# Minibinder substitutions against 1,4-dihydroxy-2-naphthoyl-CoA hydrolase

The target is 1,4-dihydroxy-2-naphthoyl-CoA hydrolase from Clostridia.

Target sequence: MDKAITRIKVRYAETDKMGIVHHANYYVYFEAAREDLIELSGIKYSEMEEIGVMMPLVETKCKYHEGAKYGDYILVETSIGRLTPIKVEINYRVIREEDGRVLATGQTIQTFVDSRSFKILNLMKKHPNIWAKFQIIQQ

Starting binder sequence: NYMALRLEKQEALKDLVSVLANYHAAVALAKGDPKEAERRMKEARKEKRKVMAKLRKVLRALAALQ

All structures and binding effects here are computed rather than measured, and may be mistaken.

## Round 1

What happens when the binder has isoleucine in place of Leu13 and histidine in place of Leu20?

Result: The variant ranks far lower than the start, which remains the parent sequence. Leu13 normally rests against target Ile5 and Arg7, and Leu20 against target Glu97 and Gly100. The variant cannot be placed reliably, perhaps because altered branching or a polar ring spoils that fit.

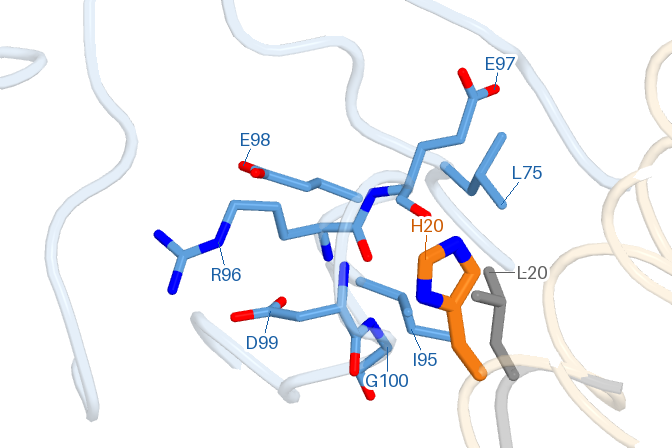
Histidine (orange) in place of Leu20 (gray), overlaid on the parent's pose near target Glu97 and Gly100 (blue). Each close-up shows one of several predicted models, with close polar atoms joined by dashes; the discussion ignores those that don't recur across predictions.

## Round 2

How does the binder fare with tyrosine in place of both Arg6 and Val17?

Result: It is a much poorer predicted binder, with no dependable position on the target. Tyrosine cannot reproduce Arg6's salt bridges to target Asp36 and Glu39, and its ring may be too bulky where Val17 meets target Ile5 and Ile95.

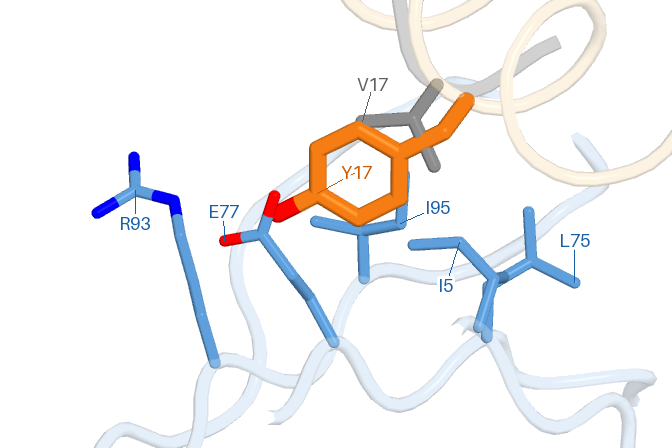
Tyrosine in place of Val17, with target Ile5, Leu75 and Ile95.

## Round 3

What about tyrosine in place of Leu13 and alanine in place of Val17?

Result: By the model, binding is far less likely, and the arrangement of the complex is uncertain. Both original side chains touch target Ile5. Enlarging one while shrinking the other probably distorts their shared hydrophobic surface.

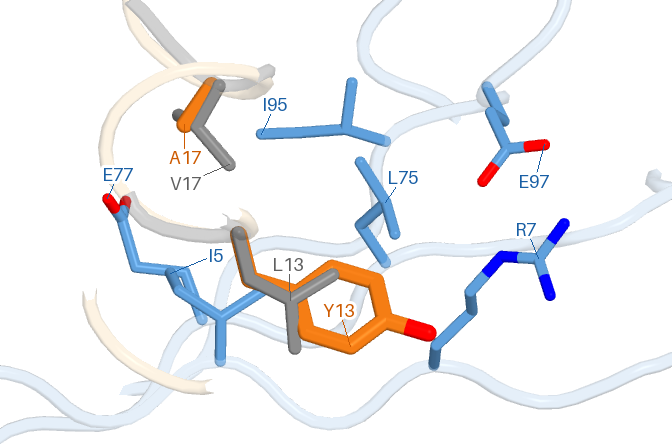
Tyrosine in place of Leu13 and alanine in place of Val17, overlaid on the parent's pose near target Ile5, Arg7 and Ile95.

## Round 4

What follows from methionine in place of Leu13 and aspartate in place of Val17?

Result: The pair is predicted to destabilize the complex severely, leaving no trustworthy contacts. Methionine keeps leucine's hydrophobic character, but aspartate brings a charge to where Val17 meets target Ile5 and Ile95. Burying that charge is a plausible cost.

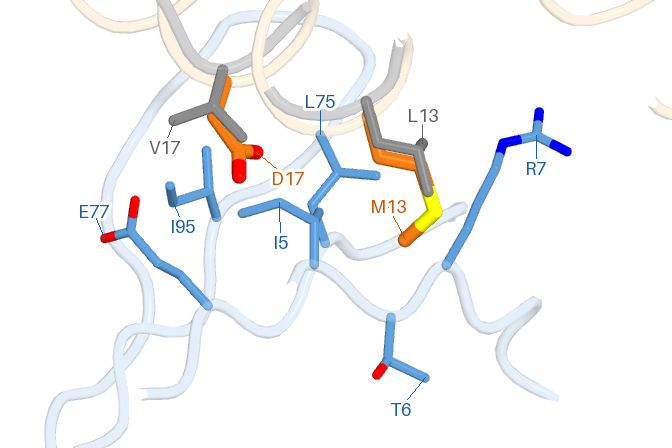
Methionine in place of Leu13 and aspartate in place of Val17, overlaid on the parent's pose near target Ile5, Arg7 and Ile95.

## Round 5

How do tyrosine in place of Leu13 and histidine in place of Leu16 compare with the parent sequence?

Result: They rank far lower, and the binder's placement is unclear. The leucines cover target Ile5, Arg7, Leu75 and Glu97, a surface that rigid, more polar rings may fit poorly.

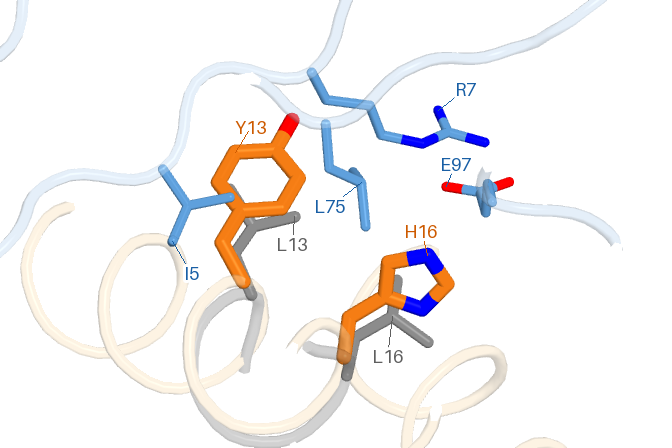
Tyrosine in place of Leu13 and histidine in place of Leu16, overlaid on the parent's pose near target Ile5, Arg7, Leu75 and Glu97.

## Round 6

What comes of asparagine in place of Gln10 and threonine in place of Gly32?

Result: This is a better predicted binder and becomes the parent sequence. Like glutamine, Asn10 touches target Leu40 and hydrogen-bonds to the backbone of target Ile5, but it also bonds to the backbone of target Lys3. Binder Lys14 gains contact with target Ile5, while binder Met52 leaves target Glu97. Position 32 has no lasting target contact before or after, so the shorter amide is the likelier contributor, although it is not tested alone.

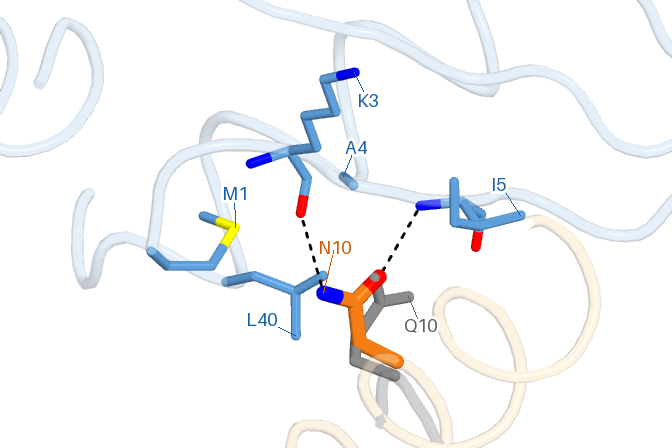
Asparagine in place of Gln10, with target Lys3, Ile5 and Leu40.

## Round 7

What is the effect of leucine in place of Asn10 and tyrosine in place of Leu13?

Result: The model finds binding much less likely and settles on no reliable arrangement. Leucine's side chain cannot hydrogen-bond to the target backbone as Asn10 does, and tyrosine may fit awkwardly beside target Ile5 and Arg7.

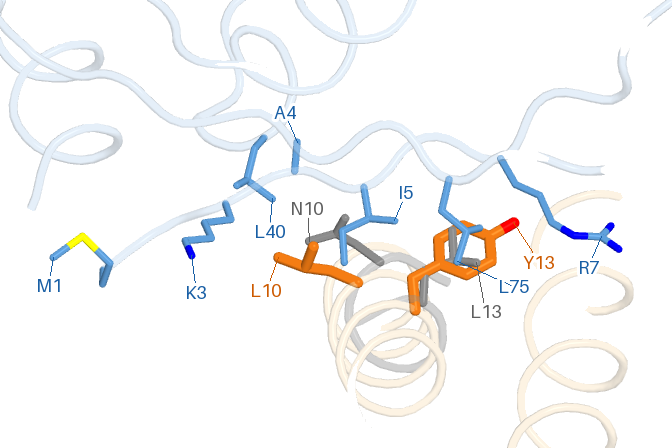
Leucine in place of Asn10 and tyrosine in place of Leu13, with target Lys3, Ile5 and Arg7.

## Round 8

Where does the binder rank with tyrosine in place of Arg6 and aspartate in place of Asn10?

Result: It ranks far lower, and its new contacts cannot be established. It gives up the positive charge facing target Asp36 and Glu39, along with the hydrogen-bond donor on Asn10's side chain. Either loss could matter.

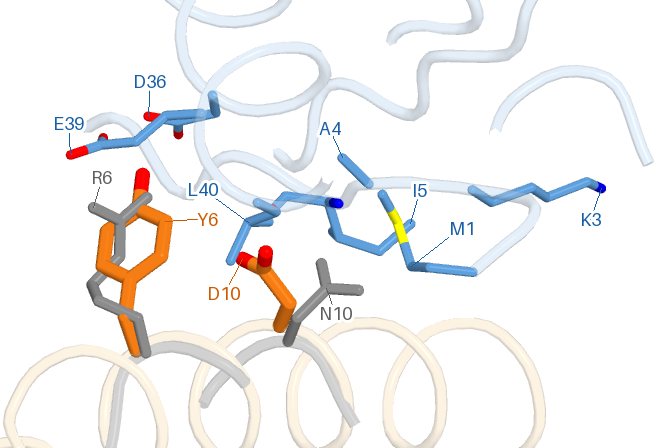
Tyrosine in place of Arg6 and aspartate in place of Asn10, overlaid on the parent's pose near target Lys3, Ile5, Asp36 and Glu39.

## Round 9

What changes with arginine in place of Lys14 and aspartate in place of Leu55?

Result: The substitutions are predicted to destabilize the complex. Arg14 still touches target Ile5 but lacks lysine's salt bridge to target Asp2, and Asp55 drops leucine's contact with target Arg7. Binder Lys48 also loses its bond to the backbone of target Glu98. These losses apparently outweigh a new hydrogen bond from binder Tyr2 to target Glu39.

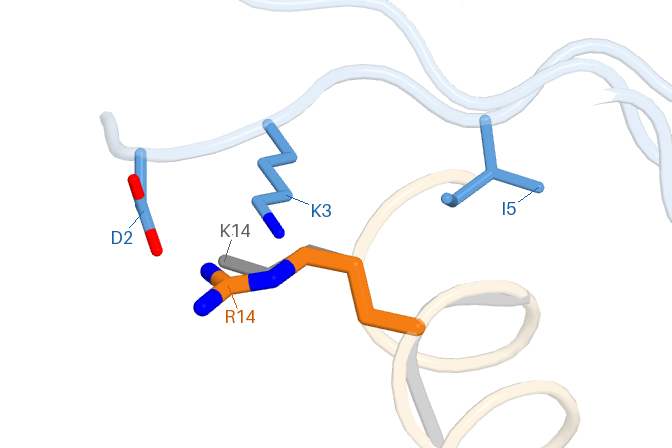
Arginine in place of Lys14, with target Asp2, Lys3 and Ile5.

## Round 10

How about asparagine in place of Lys14 and arginine in place of Lys48?

Result: The ranking is about the same, and the parent sequence stays. Asn14 trades the salt bridge with target Asp2 for packing there and a hydrogen bond to the backbone of target Lys3. Arg48 keeps lysine's bonds to the backbone of target Glu97 and Glu98. Binder Tyr2 gains contacts as binder His24 loses some, so the changes may cancel.

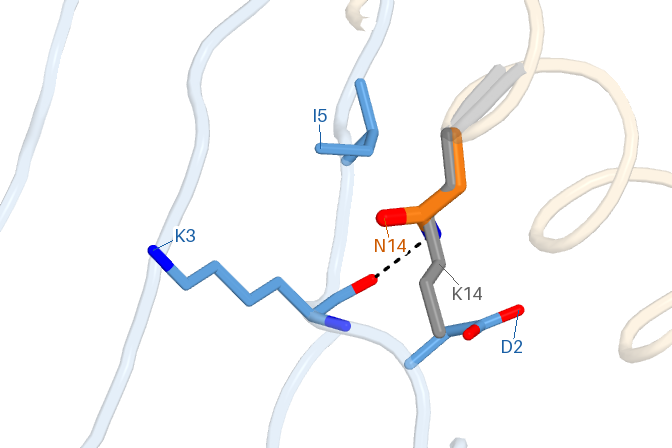
Asparagine in place of Lys14, with target Asp2, Lys3 and Ile5.

## Round 11

What do glycine in place of Ala37 and glutamate in place of Leu59 do?

Result: The variant ranks higher, and both substitutions are carried forward. Leu59 only grazes target Arg7, and neither new residue holds a target contact. Elsewhere, binder Tyr2 bonds to target Glu39 and binder Tyr23 meets target Asp99, while binder His24 and Lys48 lose hydrogen bonds to the target backbone. These contacts do not clearly explain the gain.

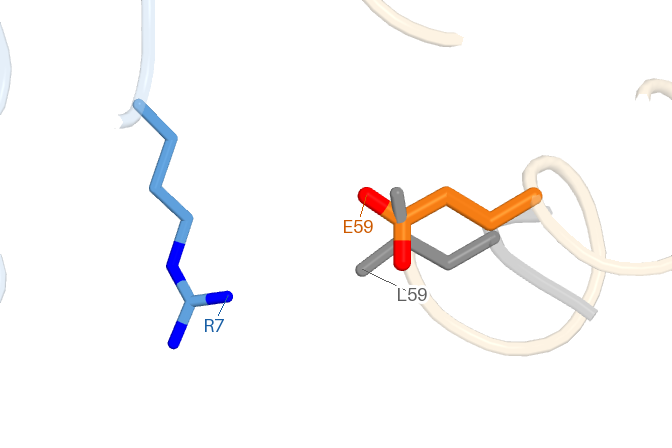
Glutamate in place of Leu59, with target Arg7.

## Round 12

How does the binder respond to tryptophan in place of Asn10 and aspartate in place of His24?

Result: It becomes a poorer predicted binder. Trp10 lies against target Met1 and Leu40 and keeps the backbone bond to target Lys3, but loses the one to target Ile5. Binder Lys14 also loses its salt bridge. Asp24 pairs with target Arg101, which histidine only brushes, but this seems insufficient compensation.

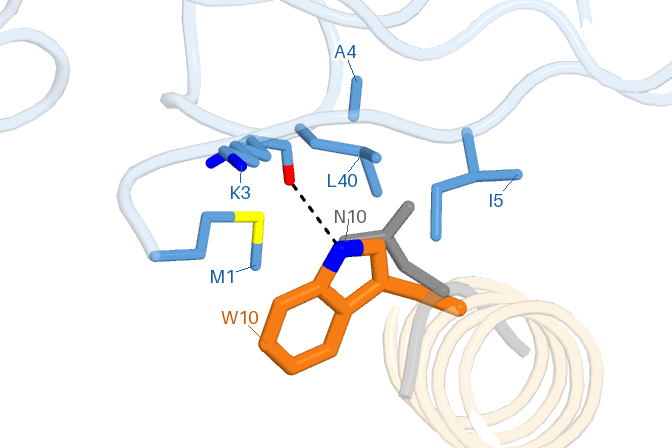
Tryptophan in place of Asn10, with target Met1, Lys3, Ile5 and Leu40.

## Round 13

What happens with tyrosine in place of Leu13 and valine in place of Leu16?

Result: The design is far less likely to bind, by the model. Tyr13 keeps leucine's partners and adds target Leu75, but the shorter Val16 scarcely reaches that residue and leaves target Glu97. Binder Tyr2 and Arg6 both lose their bonds to target Glu39, suggesting that the disturbance spreads along the helix.

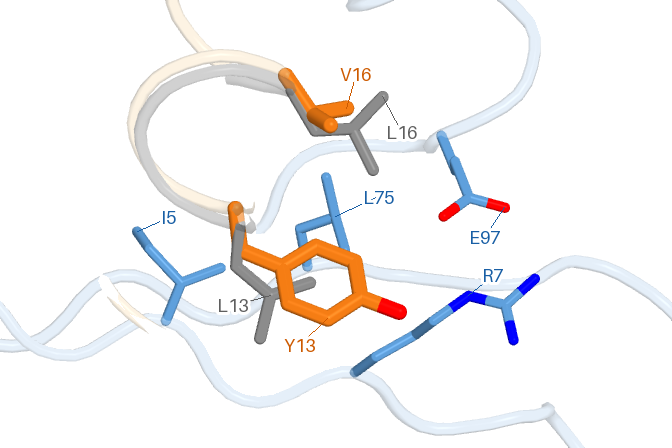
Tyrosine in place of Leu13 and valine in place of Leu16, with target Ile5, Arg7, Leu75 and Glu97.

## Round 14

How do glutamate in place of Lys14 and tyrosine in place of Lys48 fare?

Result: They rank lower than the parent sequence. Glu14 puts a negative charge beside target Asp2, probably turning attraction into repulsion. Tyr48 hydrogen-bonds to target Glu97, whose backbone the lysine engages, while binder Tyr23 loses touch with target Asp99.

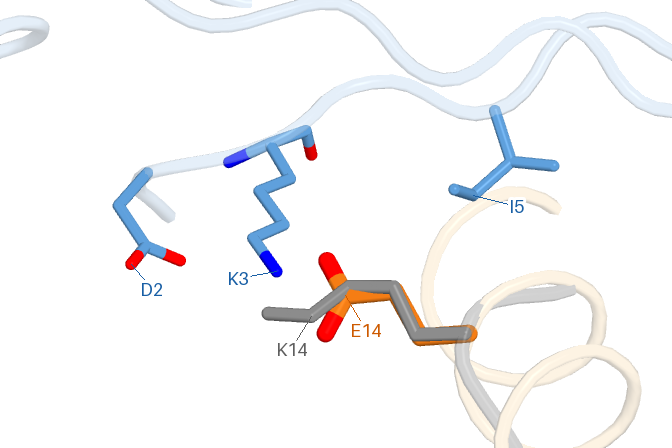
Glutamate in place of Lys14, with target Asp2, Lys3 and Ile5.

## Round 15

What follows from valine in place of Leu13 and asparagine in place of Val17?

Result: A large destabilization of the complex is predicted, with no clear binding geometry. Valine may fall short of target Ile5 and Arg7, and polar asparagine is probably a poor match for Val17's partners, target Ile5, Leu75 and Ile95.

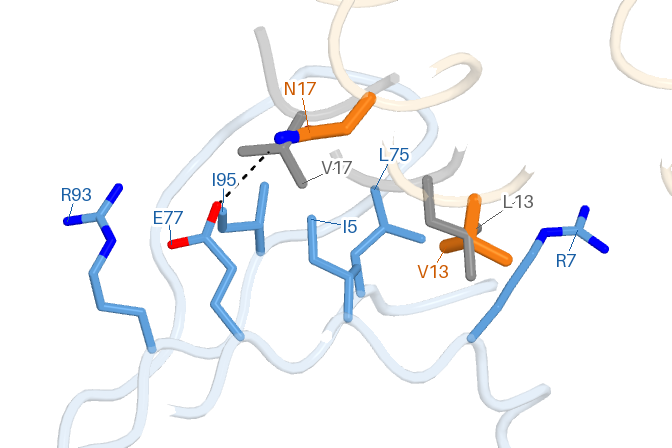
Valine in place of Leu13 and asparagine in place of Val17, with target Ile5, Arg7, Leu75 and Ile95.

## Round 16

What is the effect of lysine in place of Met41?

Result: The model finds binding about as likely as before, and the parent sequence is retained. Neither side chain at this position on the binder's second helix consistently reaches the target, which may be why the charge is tolerated.

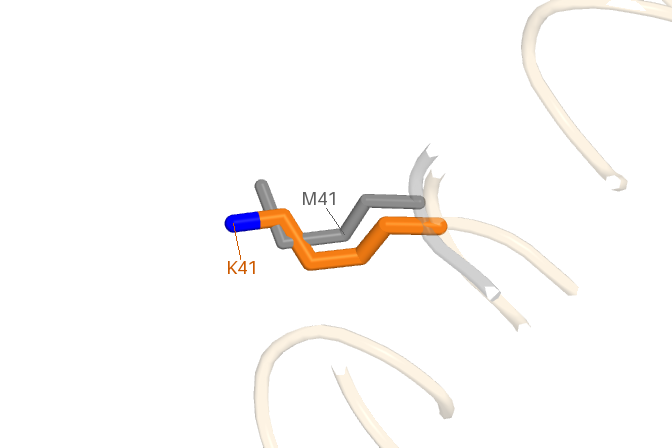
Lysine in place of Met41, with no target residue near enough to show.

## Round 17

What comes of phenylalanine in place of Tyr2 and lysine in place of Leu16?

Result: This is a poorer predicted binder. Phe2 lacks the hydroxyl that bonds to target Glu39. Lys16 forms a salt bridge with target Glu97, but gives up leucine's contact with target Leu75 and sits near target Arg7, which may repel it. Binder Leu13, Tyr23 and Lys48 lose contacts too.

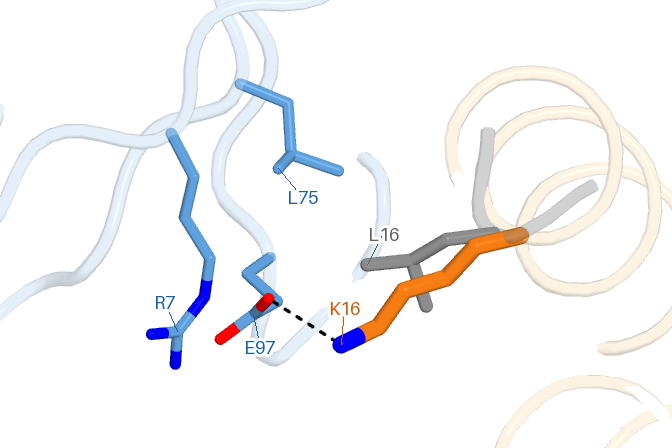
Lysine in place of Leu16, with target Arg7, Leu75 and Glu97.

## Round 18

What changes with glutamine in place of His24?

Result: The substitution is predicted to stabilize the complex and joins the parent sequence. Histidine only skims the target loop from Asp99 to Arg101. Gln24 settles against target Asp99 and Gly100 and hydrogen-bonds to the Asp99 backbone, while binder Lys48 regains its bond to the backbone of target Glu98. A flexible amide seems to suit this loop better than the ring does.

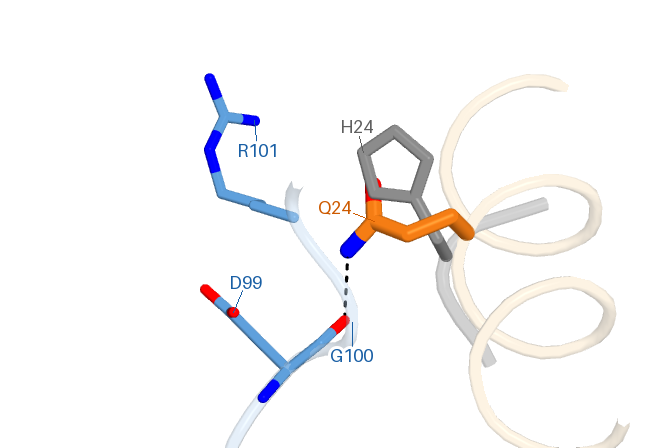
Glutamine in place of His24, with target Asp99, Gly100 and Arg101.

## Round 19

Where does the binder rank with aspartate in place of Asn10 and isoleucine in place of Lys48?

Result: It ranks far lower. Asp10 keeps the backbone bond to target Ile5 but loses the one to target Lys3, probably because it lacks a side-chain donor. Ile48 loses lysine's hold on target Glu97 and Glu98. Binder Glu59 gains a salt bridge to target Arg7, but those from binder Arg6 to target Glu39 and binder Lys14 to target Asp2 disappear.

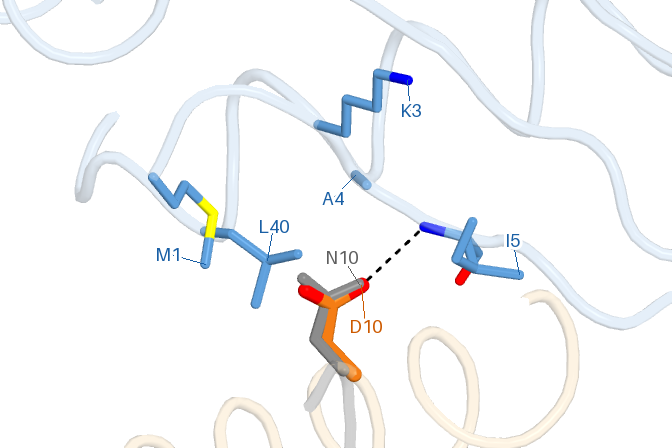
Aspartate in place of Asn10, with target Lys3, Ile5 and Leu40.

## The overall best design

The design from round 18 is the best predicted binder and ranks far higher than the start. It carries asparagine in place of Gln10, glutamine in place of His24, threonine in place of Gly32, glycine in place of Ala37 and glutamate in place of Leu59.

Final binder sequence: NYMALRLEKNEALKDLVSVLANYQAAVALAKTDPKEGERRMKEARKEKRKVMAKLRKVERALAALQ

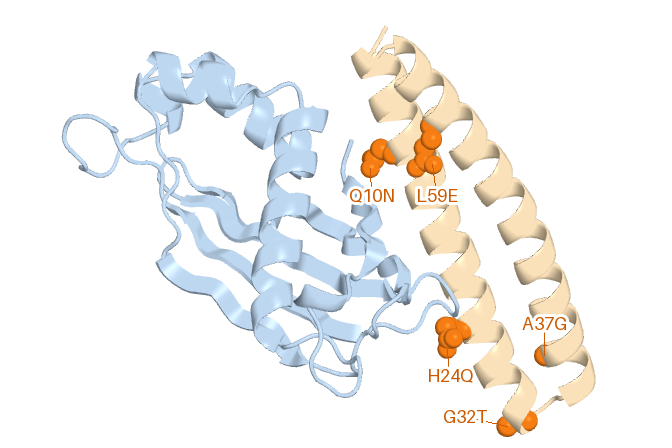
The final complex, with the target pale blue, the binder pale orange and side chains that differ from the start as orange spheres.

## What does this target want from a binder?

The predictions favor an aliphatic stripe on the binder's first helix: Leu13, Leu16, Val17 and Leu20, covering target Ile5, Arg7, Leu75, Ile95, Glu97 and Gly100. Every variant that alters it ranks lower, though each carries paired substitutions, so individual effects are uncertain.

Around the stripe, they favor side chains that hydrogen-bond to the target's backbone: a short amide at binder position 10, a longer one at 24, and lysine or perhaps arginine at 48. They also favor positive charge facing the target's acids, with binder Arg6 at target Asp36 and Glu39, and binder Lys14 at target Asp2, although a variant with asparagine at 14 ranks similarly.

The predictions argue against rings, charges or shorter side chains within the stripe, negative charge at binder positions 10 and 14, and giving up existing packing or backbone bonds in exchange for a new salt bridge.